# Reshaping an antibody around a cupin loop

A proline in a short loop marks the site on our target, a bacterial cupin domain protein, where an antibody Fv is modelled to dock. Every structure and binding outcome here comes from computation, not from experiment.

The target: MSHSGEGARRFSAKEVEGWQNLGDHGIRIGPVITKEEGGPLSAYYARFDRGEVATLPAPYEEVWVVVSGAMTLRTPDRIVTAGPGDLLHVPEHSPGELRAEEDTELACVSVPAH

The starting antibody: VH: QVQLQESGPGLVKPSETLSLTCTVSGFSVSTGFHHWVRQAPGKGLEWLGVIFPSTLTSYNTPFTSRLTISVDTSKNQFSLKLSSVTAADTAVYYCARDDSNNKTHWGQGTLVTVSS VL: EIVLTQSPDFQSVTPKEKVTITCRASQSVEYFLHWYQQKPDQSPKLLIKHASELVSGIPSRFSGSGSGTDFTLTINSLEAEDAATYYCQQVIEAPLTFGQGTKLEIK

Here is the predicted structure of the unmutated complex.
């Protein structure tokens, strides 16, 4: 349940209720800031079971922070890996394949809001 | 089980276009990375290019003006066209697919001879 | 473009010996290096993915090691069926180049 209000807010993946499944339930999304708030960005957590794959592109630009685990982003030109504390910048409409090399949690911010 | 099978003419005249098709079984061509690789007689392997669904490609530099890789999802195939061929393009041509575990599956290969 | 240089180009080996083939990259490929076996008139067969991961169905006498720029394929106790040409390939960035190959023959 999202709440609107003034000032800074703190979110925690541990407090997310109602995780939303994608595909065959190995990828879960926990939205915390959405388009309904009327601001310019979205924020959410994502959890991938080991071996889960998501295909890009998306119609928005994103930054993903790896909270735990390990991800591989494969594009036609290059492979990029990321572990805890790394940022992945994903430009709008960037084709590729994102694979969890272990159970992985991401914190994600994207523009525009969705 | 993933299987790949190359098909196309084995003989192509100089200056014409070499055209090959790879039929994919066991997986949708709409997913994953699909490559073309060739091997001239008695020589090593040469990577030609890759296509990723959404039609994005990457080609080896010498081929960027002559090579097109494309996908036909209705037939579960991907294809290679190489224009303006010469005798130097005589080779065994392989199609290949990377699965989600980064294991590469190869076709059996098809020899294409460029000769008048 | 990343150049892969294999050593040796050719080796005549006795069955049951340990064989080592090296691959050196012109710049770091991290662990994104594959090893292939190719027998005459056959397609390449993936042995090792990502430097050291043995592919399912490949005999355990094959192993790979290394990262960055220096990689090794090892065949413990060579068998006659291992006579083939071996290639390394980097898969970190296009063009996804191969080494020049190492041909193993049985004495």
């Amino acid at each position: 349940m999202s709440h609107s209000g003034e000032g800074a807010r703190r979110f925690s993946a541990k407090e997310v209720e109602g995780w939303q499944n994608l595909g065959d339930h190995g990828i879960r999304i926990g939205p915390v800031i959405t388009k309904e708030e009327g601001g310019p960005l979205s924020a959410y957590y994502a959890r991938f079971d080991r071996g889960e794959v998501a295909t890009l592109p998306a119609p928005y630009e994103e930054v993903w922070v790896v909270v735990s685990g390990a991800m591989t982003l494969r594009t036609p030109d290059r492979i990029v890996t990321a572990g805890p504390g790394d940022l992945l910048h994903v430009p709008e409409h960037s084709p590729g394949e994102l694979r969890a090399e272990e159970d992985t949690e991401l914190a994600c911010v994207s523009v525009p809001a969705h | 089980q993933v299987q790949l099978q190359e098909s196309g003419p084995g003989l192509v005249k100089p200056s014409e276009t070499l055209s090959l098709t790879c039929t994919v079984s066991g997986f949708s061509v709409s997913t994953g990375f699909h490559h073309w690789v060739r091997q001239a007689p008695g020589k090593g392997l040469e990577w030609l290019g890759v296509i990723f669904p959404s039609t994005l490609t990457s080609y080896n530099t010498p081929f960027t003006s002559r090579l097109t890789i494309s996908v036909d999802t209705s037939k579960n195939q991907f294809s290679l066209k190489l224009s303006s061929v010469t005798a130097a393009d005589t080779a065994v041509y392989y199609c290949a697919r990377d699965d989600s575990n980064n294991k590469t599956h190869w076709g059996q290969g098809t020899l294409v001879t460029v000769s008048s | 473009e990343i150049v892969l240089t294999q050593s040796p180009d050719f080796q005549s080996v006795t069955p049951k010996e340990k064989v080592t083939i090296t691959c050196r990259a012109s710049q770091s490929v991290e662990y994104f290096l594959h090893w292939y076996q190719q027998k005459p008139d056959q397609s390449p067969k993936l042995l090792i993915k990502h430097a050291s991961e043995l592919v399912s169905g490949i005999p355990s006498r094959f192993s790979g090691s290394g990262s960055g720029t220096d990689f090794t394929l090892t065949i413990n106790s060579l068998e006659a069926e291992d006579a083939a040409t071996y290639y390394c390939q980097q898969v970190i960035e296009a063009p996804l180049t191969f080494g020049q190959g190492t041909k193993l023959e049985i004495k």

HC and LC mark the antibody's heavy and light chains, each numbered sequentially. Residues without either prefix are the target's. Each variant is compared with the template, the best design so far.

## Lysine in place of HC Phe33

HC Phe33, in CDR-H1, rests against Arg74, Thr75, Pro76 and Glu97. The lysine variant ranks far lower. The model cannot place it reliably, perhaps because the swap removes a broad ring and brings positive charge near Arg74.

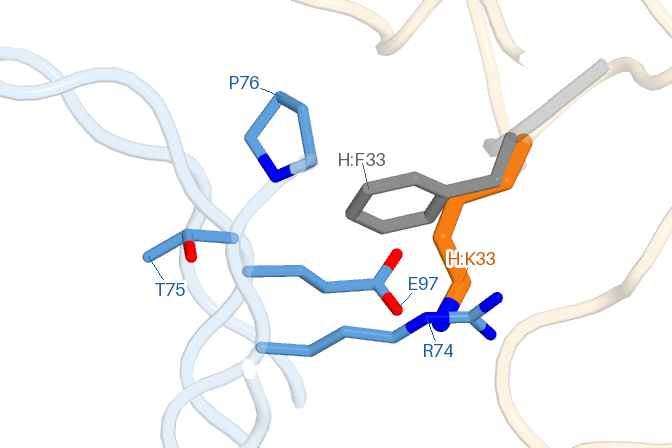
Lysine (orange) in place of HC Phe33 (gray), laid onto the template's pose by target residues Arg74, Thr75, Pro76 and Glu97 (blue). Here and below, any dashes link polar atoms that lie close in one sampled model; the text goes by what most predictions agree on, which may be fewer bonds.

## Isoleucine in place of HC Ser58

In CDR-H2, HC Ser58 touches Pro76 and hydrogen-bonds to Asp77. With isoleucine, the antibody is much less likely to bind, by the model. No dependable pose emerges. A branched, nonpolar side chain may fit poorly beside the aspartate.

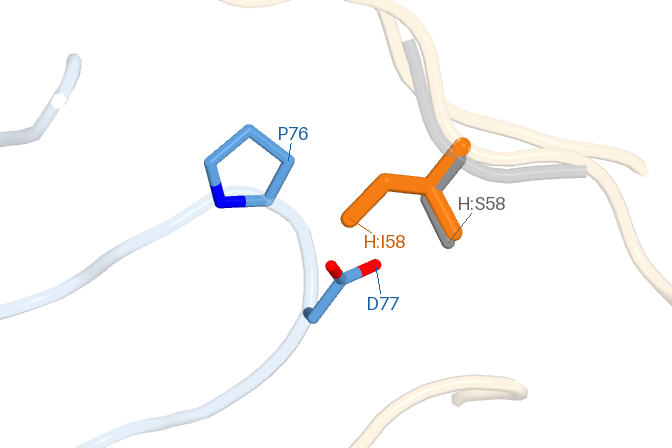
Isoleucine in place of HC Ser58, laid onto the template's pose by Pro76 and Asp77.

## Tryptophan in place of HC Phe33

This swap enlarges the ring lying against Arg74, Thr75, Pro76 and Glu97. The variant is predicted to bind more tightly and becomes the template. Tryptophan keeps that packing and adds a hydrogen bond to Glu97, which phenylalanine cannot donate. The gain apparently outweighs a lost salt bridge between LC Glu93 and Arg78.

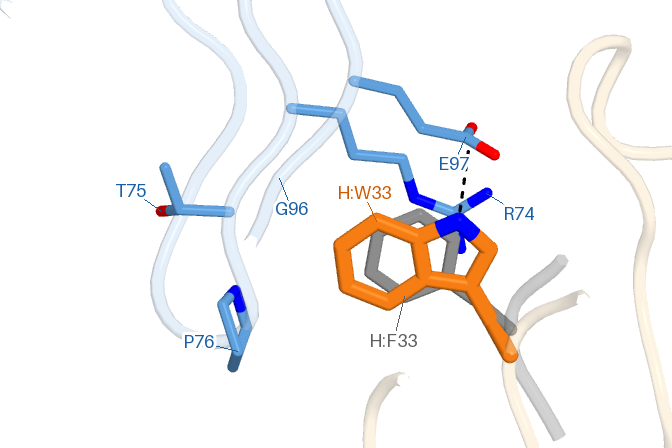
Tryptophan in place of HC Phe33, with Arg74, Pro76 and Glu97.

## Valine in place of LC Ile92

LC Ile92, in CDR-L3, shares a backbone hydrogen bond with Ile79. Valine ranks about the same, so the template stays. The bond persists, presumably because it needs neither side chain.

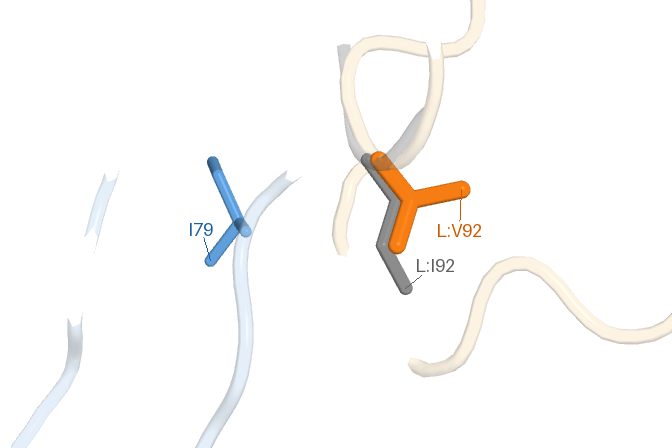
Valine in place of LC Ile92, beside Ile79.

## Glutamate in place of LC Phe32

The ring of LC Phe32, in CDR-L1, covers Ile79 and Thr81. This variant is predicted to bind more weakly. Glutamate reaches only Ile79, and its charge is probably a poor match for that hydrocarbon side chain.

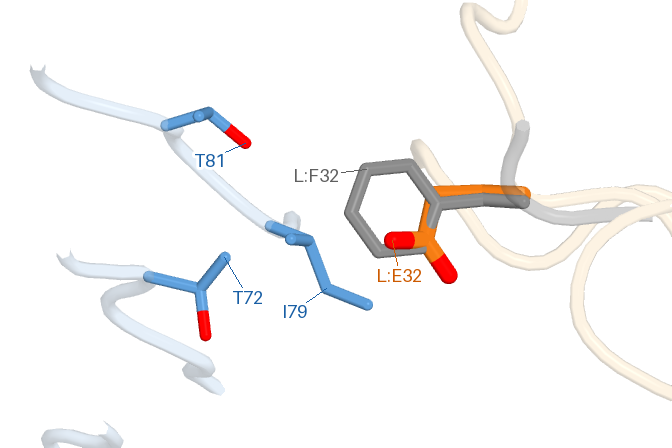
Glutamate in place of LC Phe32, with Thr72, Ile79 and Thr81.

## Methionine in place of HC Phe52, leucine in place of HC Pro53

In CDR-H2, HC Phe52 lies across Pro95, Gly96 and Glu97, while HC Pro53 grazes Pro95. The double swap leaves the ranking essentially unchanged. Methionine meets Pro76 and Gly96, and leucine reaches Thr55, so new packing may offset what is lost.

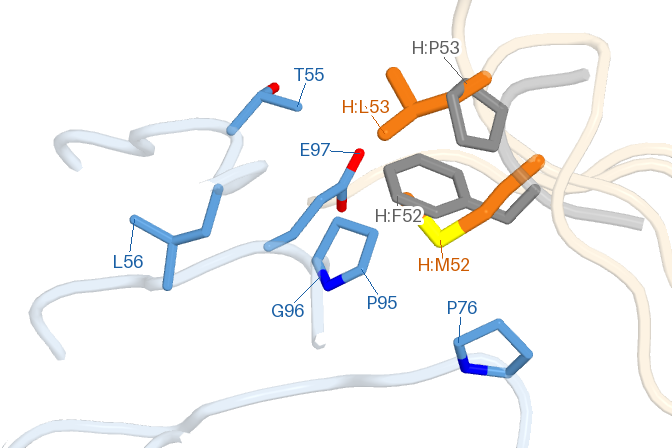
Methionine and leucine in place of HC Phe52 and HC Pro53, near Thr55, Pro76 and Gly96.

## Arginine in place of HC Phe52, phenylalanine in place of LC Val91

Here the ring over Pro95, Gly96 and Glu97 changes along with a CDR-L3 valine that brushes Ile79. The result is far inferior by the score, and its pose is uncertain. Buried charge or added bulk could be responsible, but neither swap is tested alone.

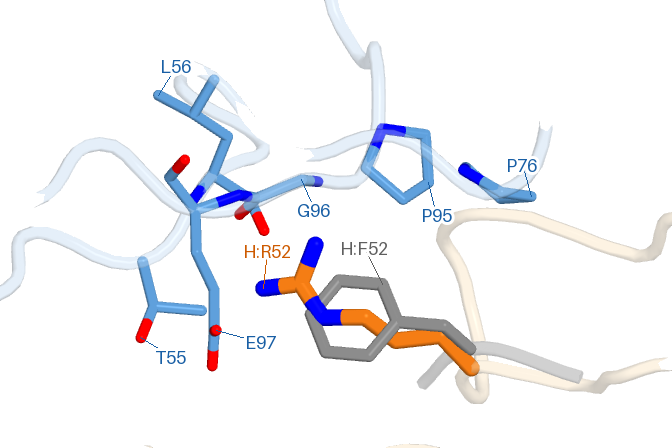
Arginine in place of HC Phe52, laid onto the template's pose by Pro95, Gly96 and Glu97.

## Tyrosine in place of HC Val50, phenylalanine in place of LC Glu93

HC Val50, in CDR-H2, sits against Pro76, and LC Glu93, in CDR-L3, skims Asp77 and Arg78. The pair ranks far lower. Tyrosine touches Pro76 and hydrogen-bonds to its backbone, and phenylalanine meets Arg78, but HC Ser58 loses hold of Pro76 and Asp77. Crowding by tyrosine is one possible cause.

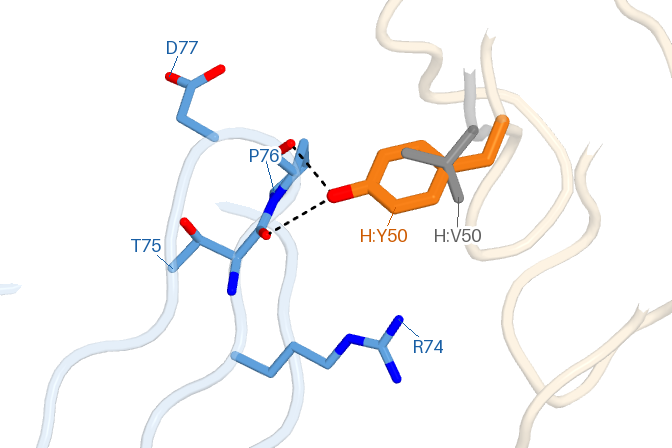
Tyrosine in place of HC Val50, beside Pro76 and Asp77.

## Arginine in place of LC Tyr31

LC Tyr31, in CDR-L1, makes only glancing contact with Thr72 and Glu101. Predicted binding hardly moves. Arginine forms a salt bridge with Glu101, but at the rim of the site, competing water may cancel the benefit.

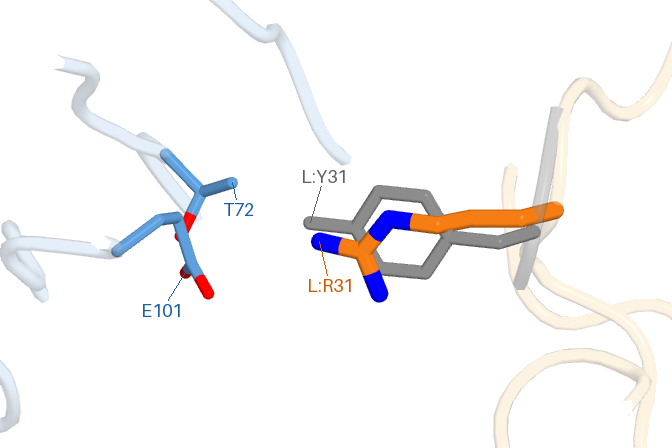
Arginine in place of LC Tyr31, with Thr72 and Glu101.

## Glycine in place of HC Pro53

This proline only just reaches Pro95. The glycine variant ranks level with the template and is not kept. Glycine has no lasting target contact, and HC Ser100 slips off Val53, apparently at little net cost.

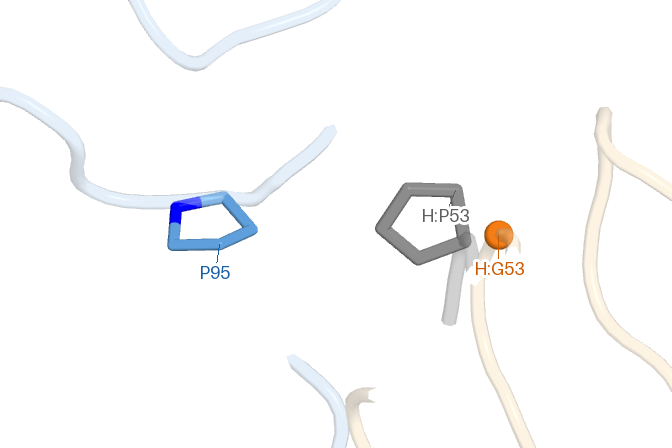
Glycine in place of HC Pro53, near Pro95.

## Lysine in place of LC Ala94

LC Ala94, in CDR-L3, nestles against Asp77, and their backbones hydrogen-bond. By the model, the lysine variant is about as likely to bind. It keeps those contacts and adds a salt bridge to Asp77, while HC Ser58 gains a bond to the Pro76 backbone and HC Asp98 presses against Arg74. The contacts do not explain the tie.

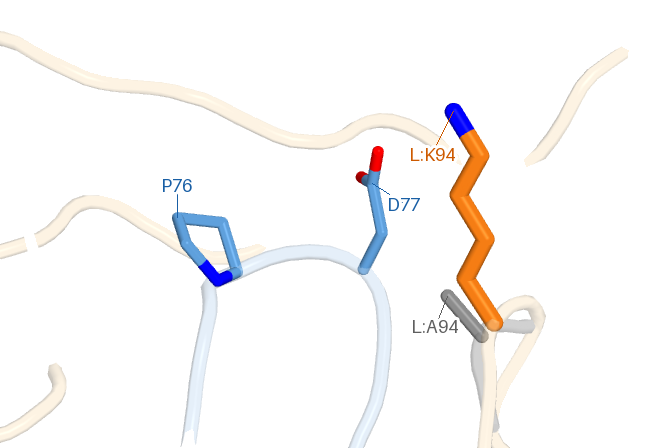
Lysine in place of LC Ala94, with Pro76 and Asp77.

## Serine in place of HC Phe52, glycine in place of HC Ser58

The phenylalanine covers Pro95, Gly96 and Glu97, and HC Ser58 holds Pro76 and Asp77. Shrinking both is predicted to weaken binding. Each new residue merely brushes Pro76, so lost packing and the missing Asp77 hydrogen bond may both contribute.

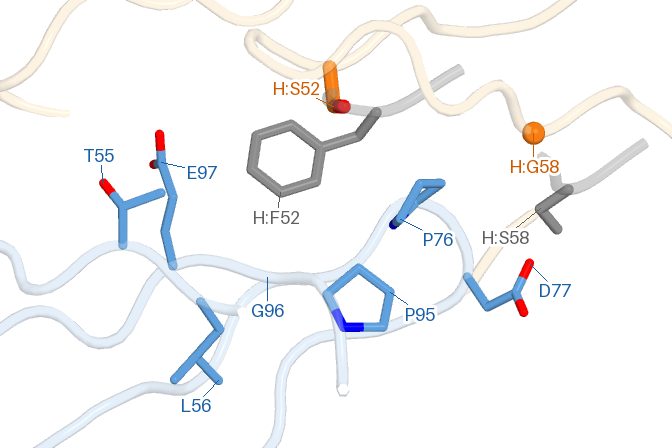
Serine and glycine in place of HC Phe52 and HC Ser58, near Pro76, Asp77 and Pro95.

## Glutamine in place of HC Trp33

The tryptophan spans Arg74, Thr75 and Pro76, and both touches and hydrogen-bonds to Glu97. Glutamine ranks far lower and yields no trustworthy pose. It too can donate a hydrogen bond, which suggests that this position needs the aromatic surface.

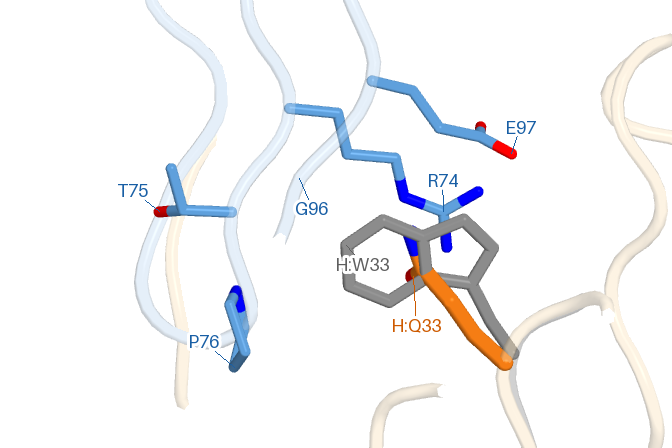
Glutamine in place of HC Trp33, laid onto the template's pose by Arg74, Pro76 and Glu97.

## Glycine in place of HC Pro53, phenylalanine in place of HC Asn102

HC Pro53 grazes Pro95, and HC Asn102, in CDR-H3, scarcely reaches Arg74 and Arg99. The variant is superior by the score, and both swaps enter the template. Glycine makes no steady contact, while phenylalanine settles against Arg74 and Ile79. Since glycine alone is neutral, the gain probably comes from the ring, which suits both arginine's flat end and isoleucine's nonpolar surface.

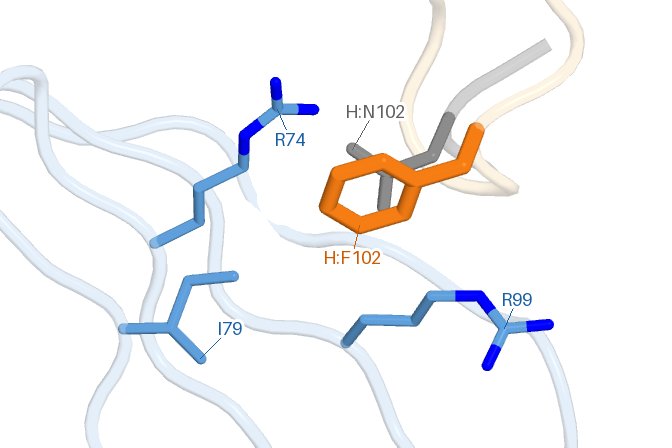
Phenylalanine in place of HC Asn102, with Arg74, Ile79 and Arg99.

## Glycine in place of HC Leu56

HC Leu56, in CDR-H2, leans on Pro95. The glycine variant is predicted to bind far more tightly and takes over as the template. Glycine itself only skims Pro76 and Pro95, but HC Trp33 now reaches Gly96, HC Phe52 meets Thr55, and HC Ser58 rests against Asp77. Less bulk, or a freer backbone, may let these neighbours seat better.

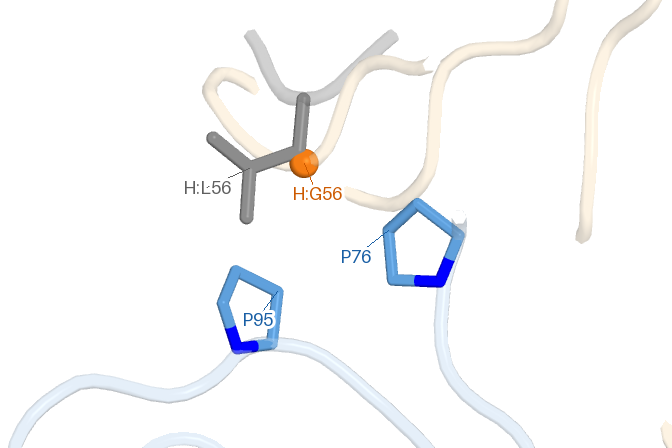
Glycine in place of HC Leu56, near Pro76 and Pro95.

## Tyrosines in place of HC Ser58 and LC Glu93

The serine touches Pro76 and Asp77, hydrogen-bonding to the latter, and the glutamate lightly contacts Asp77 and Arg78. The ranking holds roughly steady. The HC tyrosine keeps the packing without the hydrogen bond, and the LC tyrosine lies against Arg78, possibly an even trade.

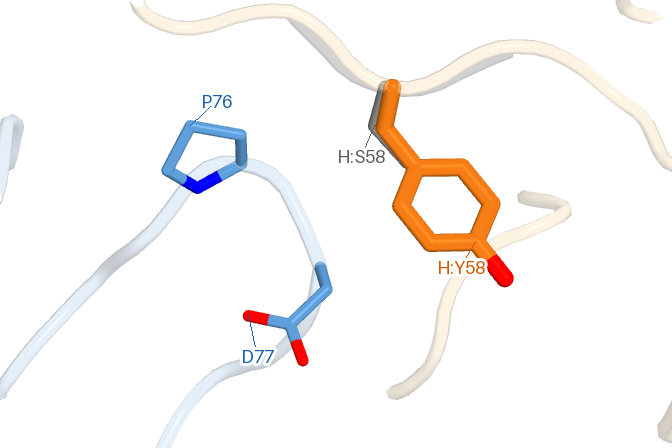
Tyrosine in place of HC Ser58, with Pro76 and Asp77.

## Arginine in place of HC Ser58

The same serine, against Pro76 and bonded to Asp77, now changes alone. The variant is comparable by the score, and the template stays. Arginine still touches Pro76, and its salt bridge to Asp77 seems to stand in for the hydrogen bond.

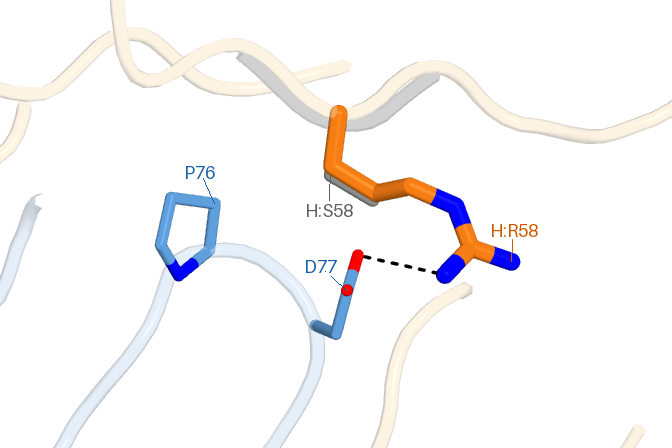
Arginine in place of HC Ser58, with Pro76 and Asp77.

## The highest-ranked design

The best sequence overall: VH: QVQLQESGPGLVKPSETLSLTCTVSGFSVSTGWHHWVRQAPGKGLEWLGVIFGSTGTSYNTPFTSRLTISVDTSKNQFSLKLSSVTAADTAVYYCARDDSNFKTHWGQGTLVTVSS VL: EIVLTQSPDFQSVTPKEKVTITCRASQSVEYFLHWYQQKPDQSPKLLIKHASELVSGIPSRFSGSGSGTDFTLTINSLEAEDAATYYCQQVIEAPLTFGQGTKLEIK

It carries tryptophan in place of HC Phe33, glycines in place of HC Pro53 and HC Leu56, and phenylalanine in place of HC Asn102. It ranks far higher than the start, with a confidently predicted interface.

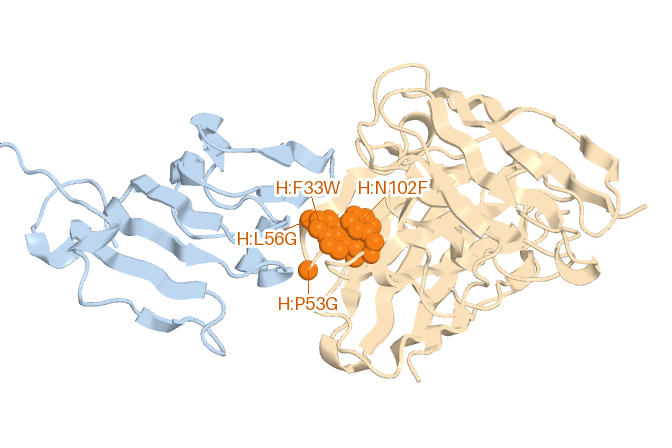
The final complex, with the target pale blue, the antibody pale orange and the changed side chains as orange spheres.

## What this target wants

The predictions favor aromatic rings around the Pro76 loop and its neighbouring strands. HC Trp33 covers Arg74 through Pro76 and bonds to Glu97, HC Phe102 lies on Arg74 and Ile79, and LC Phe32 covers Ile79 and Thr81. HC Phe52 spans Thr55 and Pro95 through Glu97, though methionine is tolerated there with a neighbouring leucine.

Elsewhere in CDR-H2 they favor compact residues: HC Gly56 to leave room, and HC Val50 against Pro76. HC position 58 appears to need a side chain with a polar group near Asp77, and serine is enough. The modelled interface also rests on a salt bridge from HC Asp98 to Arg74, and on backbone bonds from LC Ile92 to Ile79 and LC Ala94 to Asp77.

The predictions argue against trading the interface rings for charged or small polar residues, against isoleucine at HC position 58 and, less certainly, against bulk at HC position 50. Extra salt bridges bring no clear predicted gain.